# Editing a minibinder against the BEN domain

The target is the BEN domain of human BEN domain-containing protein 6.

Target sequence: EKQFQIEKWQIARCNKSKPQKFINDLMQVLYTNEYMATHSLTGAKSSTSRDKAVKPAMNQNEVQEIIGVTKQLFPNTDDVSIRRMIGQKLNNCTKKPNLSK

Starting binder: SQYYEEMLKLMSLAMGFVNDLQDEVKDPGNPQHARDVEEDKQEFADELKKQGISRKDAMKLFNEYVEDDPHFKKEAPELEKYFKKFLKEFYAAQ

Predicted structure:
């Protein structure tokens, strides 16, 4: 049975200097911007929006694979920190600041 | 679109810089945090210059990233102070 696997070429495209940069790049390789804007890490309702519908959760096997490759590259980075970085990337994809340019 | 991709890059670099600032505020005197701040500050500054982002628009990036995020609530006033100081110095040098 075929498992979700992060390929070496996908990892090769990512900045590996820090866990946050790696996670940002990896998610950009793995997912469309639309997918990231419409999914949450766990499916929980956002505490900052009381009237928004609950977003579907990311596939948890995919989340675990992201955590796994991140820990291989950054062994001192714990699961809580990695999950927070994933959540920050998802949240960033929903933002549309009104810049004049 | 090209505008959207540039915006995401700019937001990502702002995120890196602000997260480094938070680590520094939470654990002052840690030399690794100070090095991270300087490194990511420079990357963000380079992108601001490359894209021609105004001081006003750079402040909007901070507000979008930090505003309404409980992760930053405790440190937000000090993060804003540091970020505004950076912007003042960066744009004065342009």
């Amino acid at each position: 049975e075929k498992q979700f696997q992060i390929e070496k070429w996908q990892i090769a495209r990512c900045n590996k200097s820090k866990p946050q940069k790696f996670i940002n790049d990896l998610m950009q390789v793995l997912y469309t911007n639309e997918y990231m804007a419409t999914h949450s890490l766990t499916g929980a309702k956002s505490s900052t929006s009381r009237d928004k519908a609950v977003k579907p959760a990311m596939n948890q096997n995919e989340v675990q694979e992201i955590i796994g490759v991140t820990k291989q590259l950054f062994p001192n980075t714990d699961d809580v920190s990695i999950r927070r970085m994933i959540g920050q990337k998802l949240n960033n994809c929903t933002k549309k600041p009104n810049l004049s340019k | 679109s090209q505008y959207y991709e540039e915006m995401l890059k700019l937001m990502s670099l702002a995120m890196g810089f602000v997260n480094d600032l938070q680590d520094e505020v939470k654990d002052p005197g840690n030399p690794q945090h100070a090095r991270d701040v300087e490194e990511d500050k420079q990357e963000f500054a380079d992108e601001l210059k490359k894209q021609g982002i105004s001081r006003k628009d750079a402040m909007k990036l901070f507000n979008e990233y930090v505003e309404d995020d409980p992760h930053f609530k405790k440190e937000a006033p000090e993060l804003e102070k540091y970020f505004k100081k950076f912007l003042k110095e960066f744009y004065a040098a342009q």

All structures and binding changes here are computed predictions, and none has been confirmed by measurement.

## Step 1: S12D

Problem: Is the S12D variant a stronger binder?

Solution: No, it is predicted to be weaker. The binder's Ser12, on helix 1, hydrogen-bonds to target Asn24, whereas the aspartate variant has no reliable bound pose. The site may not accommodate a larger, charged group. The starting design remains the running best.

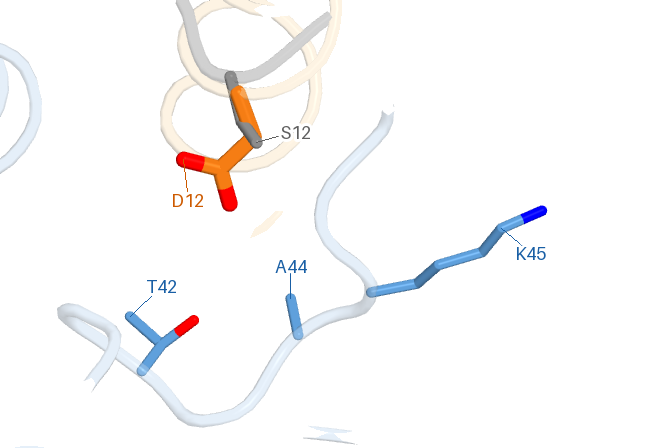
S12D with the old binder laid onto the new pose, showing the old side chain in gray, the new one in orange and target Thr42, Ala44 and Lys45 in blue. Throughout, dashed lines are the polar contacts of just the one model drawn; the text goes by what most predictions agree on, which may be fewer bonds.

## Step 2: N19L

Problem: Does the N19L variant outperform the running best?

Solution: No, it underperforms in the prediction and is dropped. The binder's Asn19, also on helix 1, hydrogen-bonds to target Gln20 and Gln88. Leucine's side chain cannot make those bonds, which may be why this variant cannot be placed with confidence.

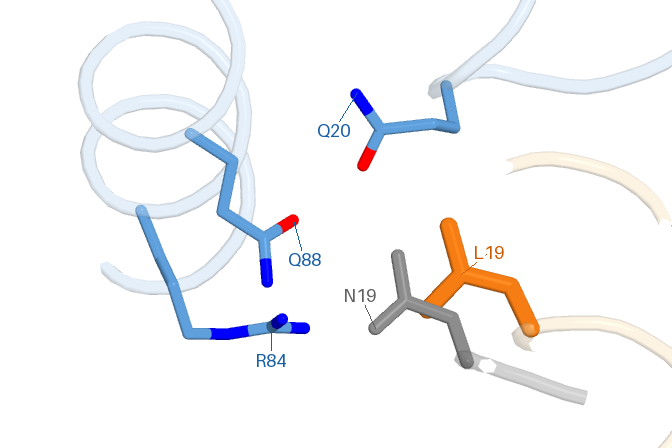
N19L with target Gln20, Arg84 and Gln88.

## Step 3: G16Y

Problem: True or false: G16Y strengthens binding to the target.

Solution: True, predicted binding improves greatly. Gly16 on the binder's helix 1 only grazes target Gln20. Tyrosine lies against target Gln20, Lys21 and Asn24 and hydrogen-bonds to Asn24, so it probably fills an empty space while suiting the polar surroundings. The backbone of binder Met11 also gains a hydrogen bond to target Asn92. G16Y is carried forward.

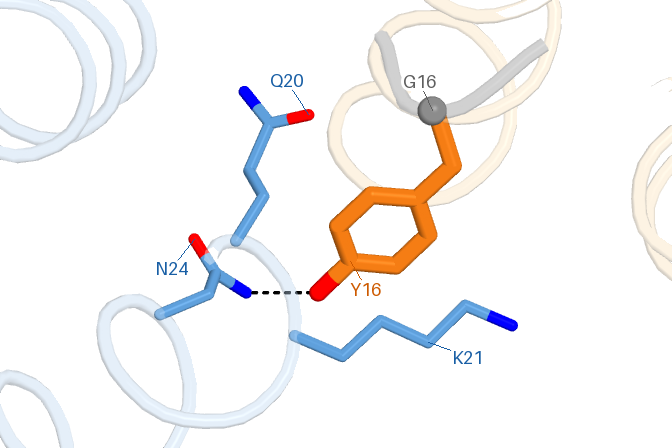
G16Y with target Gln20, Lys21 and Asn24.

## Step 4: E64D

Problem: If E64D were adopted, would it be worth keeping?

Solution: No, computed binding declines sharply. Glu64 on the binder's helix 3 rests against target Lys95 and Pro97. Aspartate, one carbon shorter, keeps the backbone hydrogen bond to Lys95 but loses that packing. Shorter reach may contribute, though contacts also shift elsewhere, including a lost salt bridge between binder Asp40 and target Lys21.

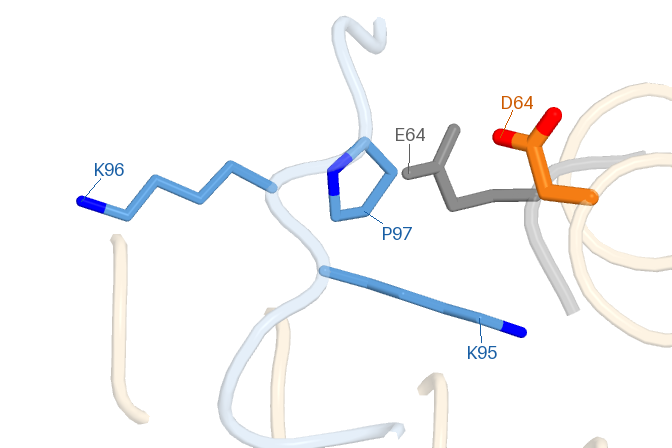
E64D with target Lys95, Lys96 and Pro97.

## Step 5: M11K

Problem: If we introduce M11K, should we expect the binder to improve?

Solution: Yes, improvement is expected. On helix 1, binder Met11 packs against target Asn92, Lys95 and Pro97, while lysine keeps only the Asn92 packing. The benefit may arise elsewhere: binder Asp20 and Glu39 gain salt bridges to target Lys18 and Lys21, respectively, even as binder Glu64 loses its hold on target Lys95. M11K joins the running best.

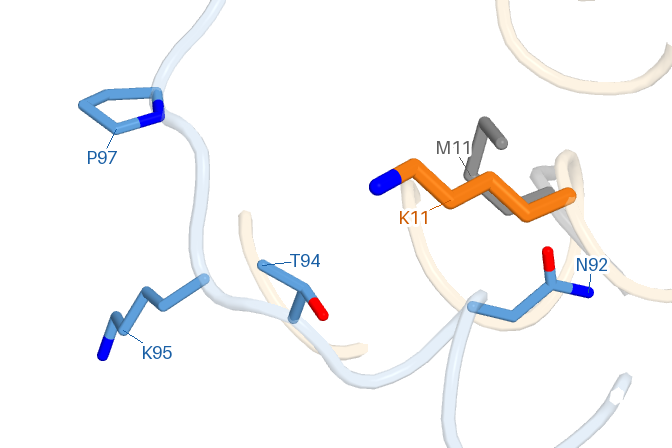
M11K with target Asn92, Thr94, Lys95 and Pro97.

## Step 6: K11S and E64H

Problem: Would you keep the variant with K11S and E64H, or drop it?

Solution: Drop it; predicted binding suffers badly. Binder Ser11 hardly reaches target Asn92, while binder His64 packs against target Lys95 and Pro97 and hydrogen-bonds to the Lys96 backbone. Meanwhile, binder Tyr4 loses its contacts with target Asn33 and Cys93, and binder Leu8 comes off Cys93. A loosened helix 1 could explain the decline, but neither edit can be blamed alone.

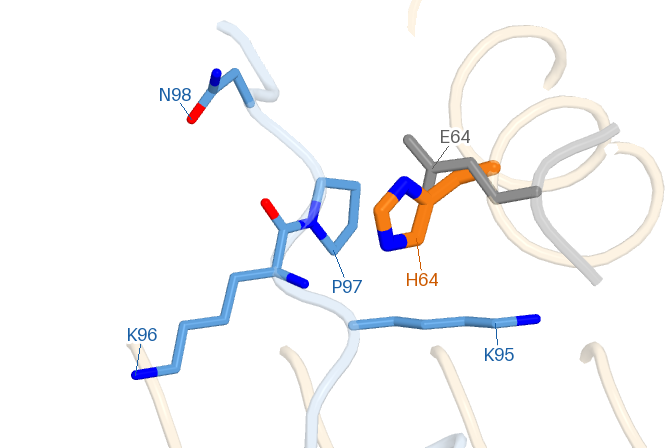
E64H with target Lys95, Lys96, Pro97 and Asn98.

## Step 7: Y16G

Problem: Is the Y16G variant a stronger binder?

Solution: No, it is predicted to be far weaker. Returning to glycine removes the ring that covers target Gln20, Lys21 and Asn24, and no trustworthy pose remains. Binder Tyr16 appears to matter with Lys11 present too, and it stays.

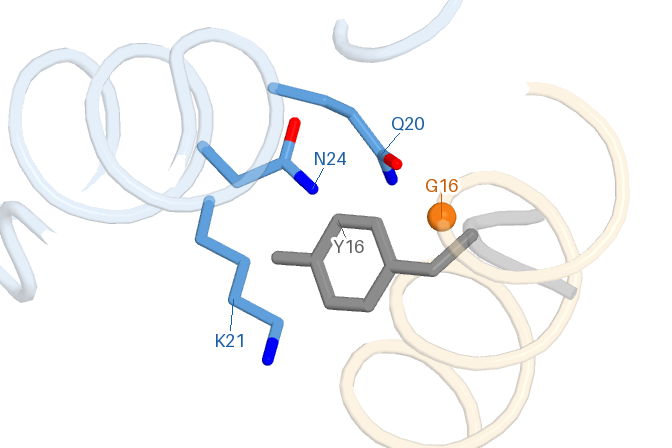
Y16G with target Gln20, Lys21 and Asn24.

## Step 8: E43D

Problem: Is it correct to say that E43D outperforms the running best?

Solution: No, modelled performance is on par, and the edit is left out. Glu43 on the binder's helix 2 forms a salt bridge with target Lys21, which the shorter aspartate scarcely reaches. Binder Glu39 also pairs with that lysine, and binder Glu6 gains a bridge to target Lys101, perhaps cushioning the loss.

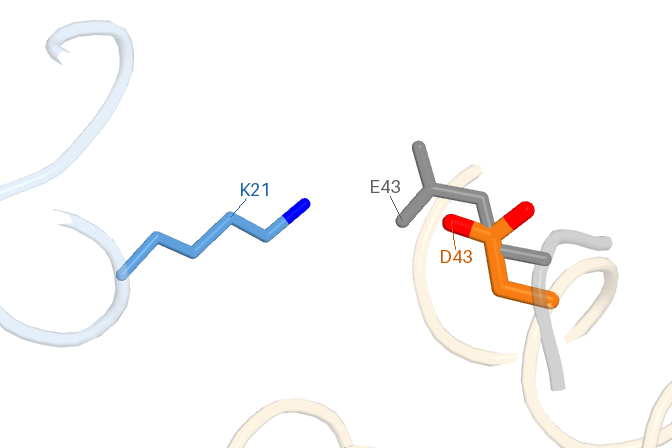
E43D with target Lys21.

## Step 9: Y16S

Problem: True or false: Y16S strengthens binding.

Solution: False; predicted binding gets much weaker, so binder Tyr16 stays. Serine offers a hydroxyl but, like glycine in step 7, yields no dependable pose. This suggests that the patch around target Asn24 needs tyrosine's bulk and reach.

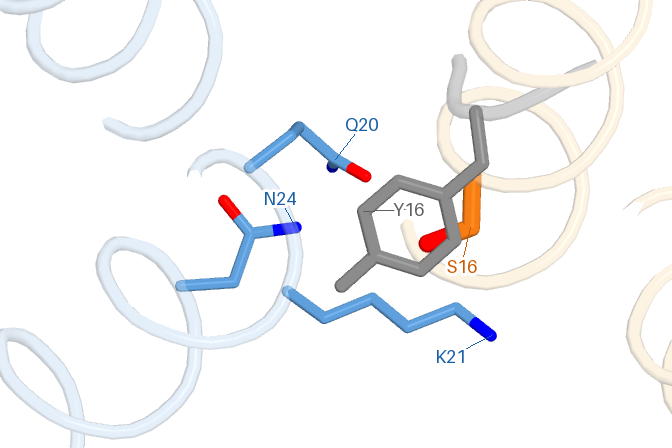
Y16S with target Gln20, Lys21 and Asn24.

## Step 10: F72L

Problem: Would F72L be worth keeping for binding purposes?

Solution: No, computed binding declines. Phe72 on the binder's helix 4 only brushes target Gln88, and leucine only brushes Arg84, so direct contacts explain little. The ring may help position other residues, since binder His71 loses its hydrogen bond to target Arg84 and binder Glu39 its bridge to target Lys21.

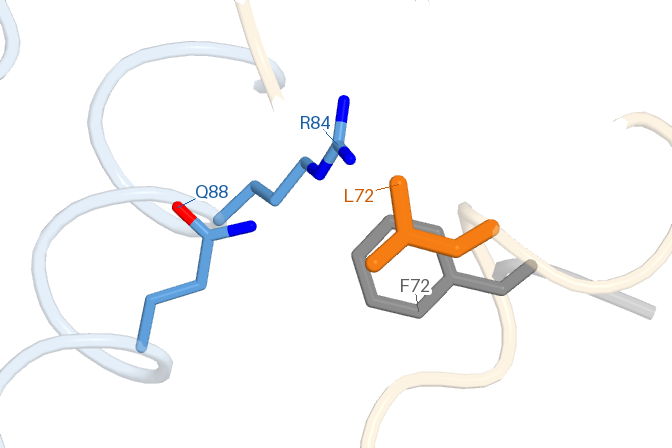
F72L with target Arg84 and Gln88.

## Step 11: D68L

Problem: Should we expect D68L to improve the binder?

Solution: No, expect a decline, which leaves the running best unchanged. Asp68 sits in a binder loop and skims target Thr48, while leucine lightly touches Thr48, Arg50 and Lys95. Binder Glu39 again loses its bridge to target Lys21, but other contacts form, so the cause is unclear.

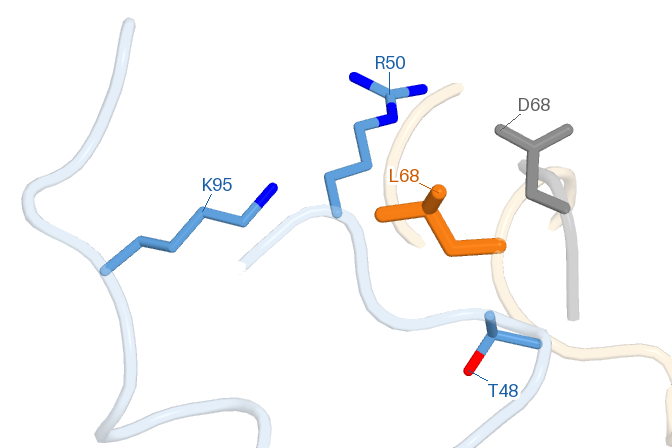
D68L with target Thr48, Arg50 and Lys95.

## Step 12: Y65Q and D68Y

Problem: Would you keep or drop the variant with Y65Q and D68Y?

Solution: Keep it; predicted binding improves. On helix 3, binder Tyr65 packs against and hydrogen-bonds to target Gln88, whereas glutamine bonds to Asn92. Binder Tyr68 makes only glancing contact with target Ser47, Thr48 and Arg50, and binder Pro70 settles onto Thr48. The new bond and packing may both help, but neither edit is tested alone. Both are carried forward.

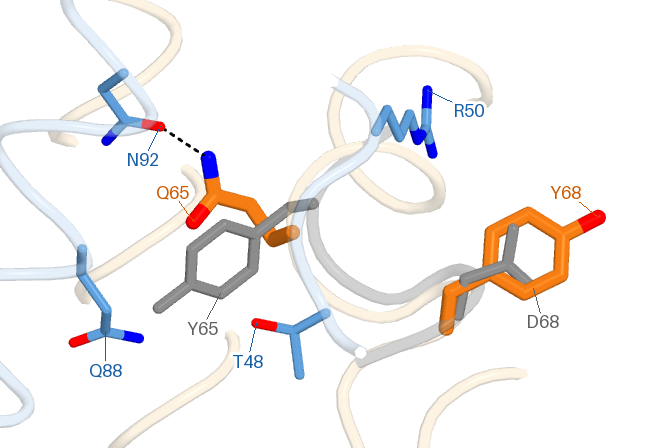
Y65Q and D68Y with target Thr48, Arg50, Gln88 and Asn92.

## Step 13: D57F

Problem: Is the D57F variant a stronger binder?

Solution: No, it is predicted to bind about as well, and is not adopted. Asp57 on the binder's helix 3 sits against target Leu99 and hydrogen-bonds to the backbone and side chain of Ser100. Phenylalanine trades those bonds for packing across target Leu99, Ser100 and Lys101, apparently an even exchange.

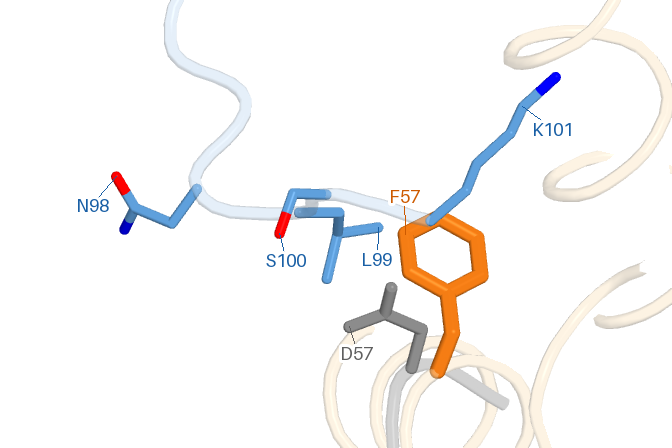
D57F with target Asn98, Leu99, Ser100 and Lys101.

## Step 14: E43D and D69N

Problem: Does the variant with E43D and D69N outperform the running best?

Solution: No, computed performance is on par, so neither edit is kept. Binder Asp43 again gives up the bridge to target Lys21. In the binder's loop, Asp69 rests on target Thr48, while asparagine instead packs against Gln88 and hydrogen-bonds to Asn91. As E43D alone is neutral in step 8, D69N probably changes little too.

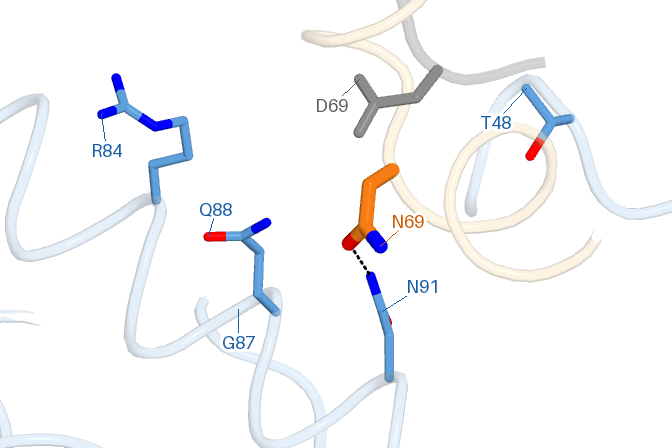
D69N with target Thr48, Arg84, Gly87, Gln88 and Asn91.

## What this target wants from a binder

The overall best design comes from step 12. It carries M11K, G16Y, Y65Q and D68Y, has a confidently modelled interface, and is predicted to bind far better than the start.

Final binder: SQYYEEMLKLKSLAMYFVNDLQDEVKDPGNPQHARDVEEDKQEFADELKKQGISRKDAMKLFNEQVEYDPHFKKEAPELEKYFKKFLKEFYAAQ

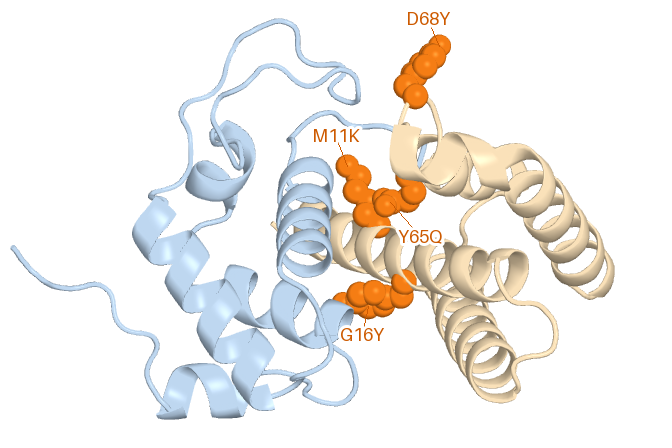
The whole final complex, with the target in pale blue, the binder in pale orange and side chains that differ from the start as orange spheres.

Above all, the predictions favor a large side chain, here tyrosine, at binder position 16, lying across target Gln20, Lys21 and Asn24. Along the same helix, they favor small hydrogen-bonding residues at 12 and 19, and lysine over methionine at 11.

Acidic binder residues at 20, 36, 39 and 43 pair with target Lys18 and Lys21, although 43 tolerates shortening. Binder Gln65 and Tyr68 are favored as a pair, and position 57 accepts either hydrogen bonding or aromatic packing.

The predictions argue against shrinking the binder's Tyr16, shortening Glu64 to aspartate, placing aspartate at 12, or putting leucine at 19, 68 or 72.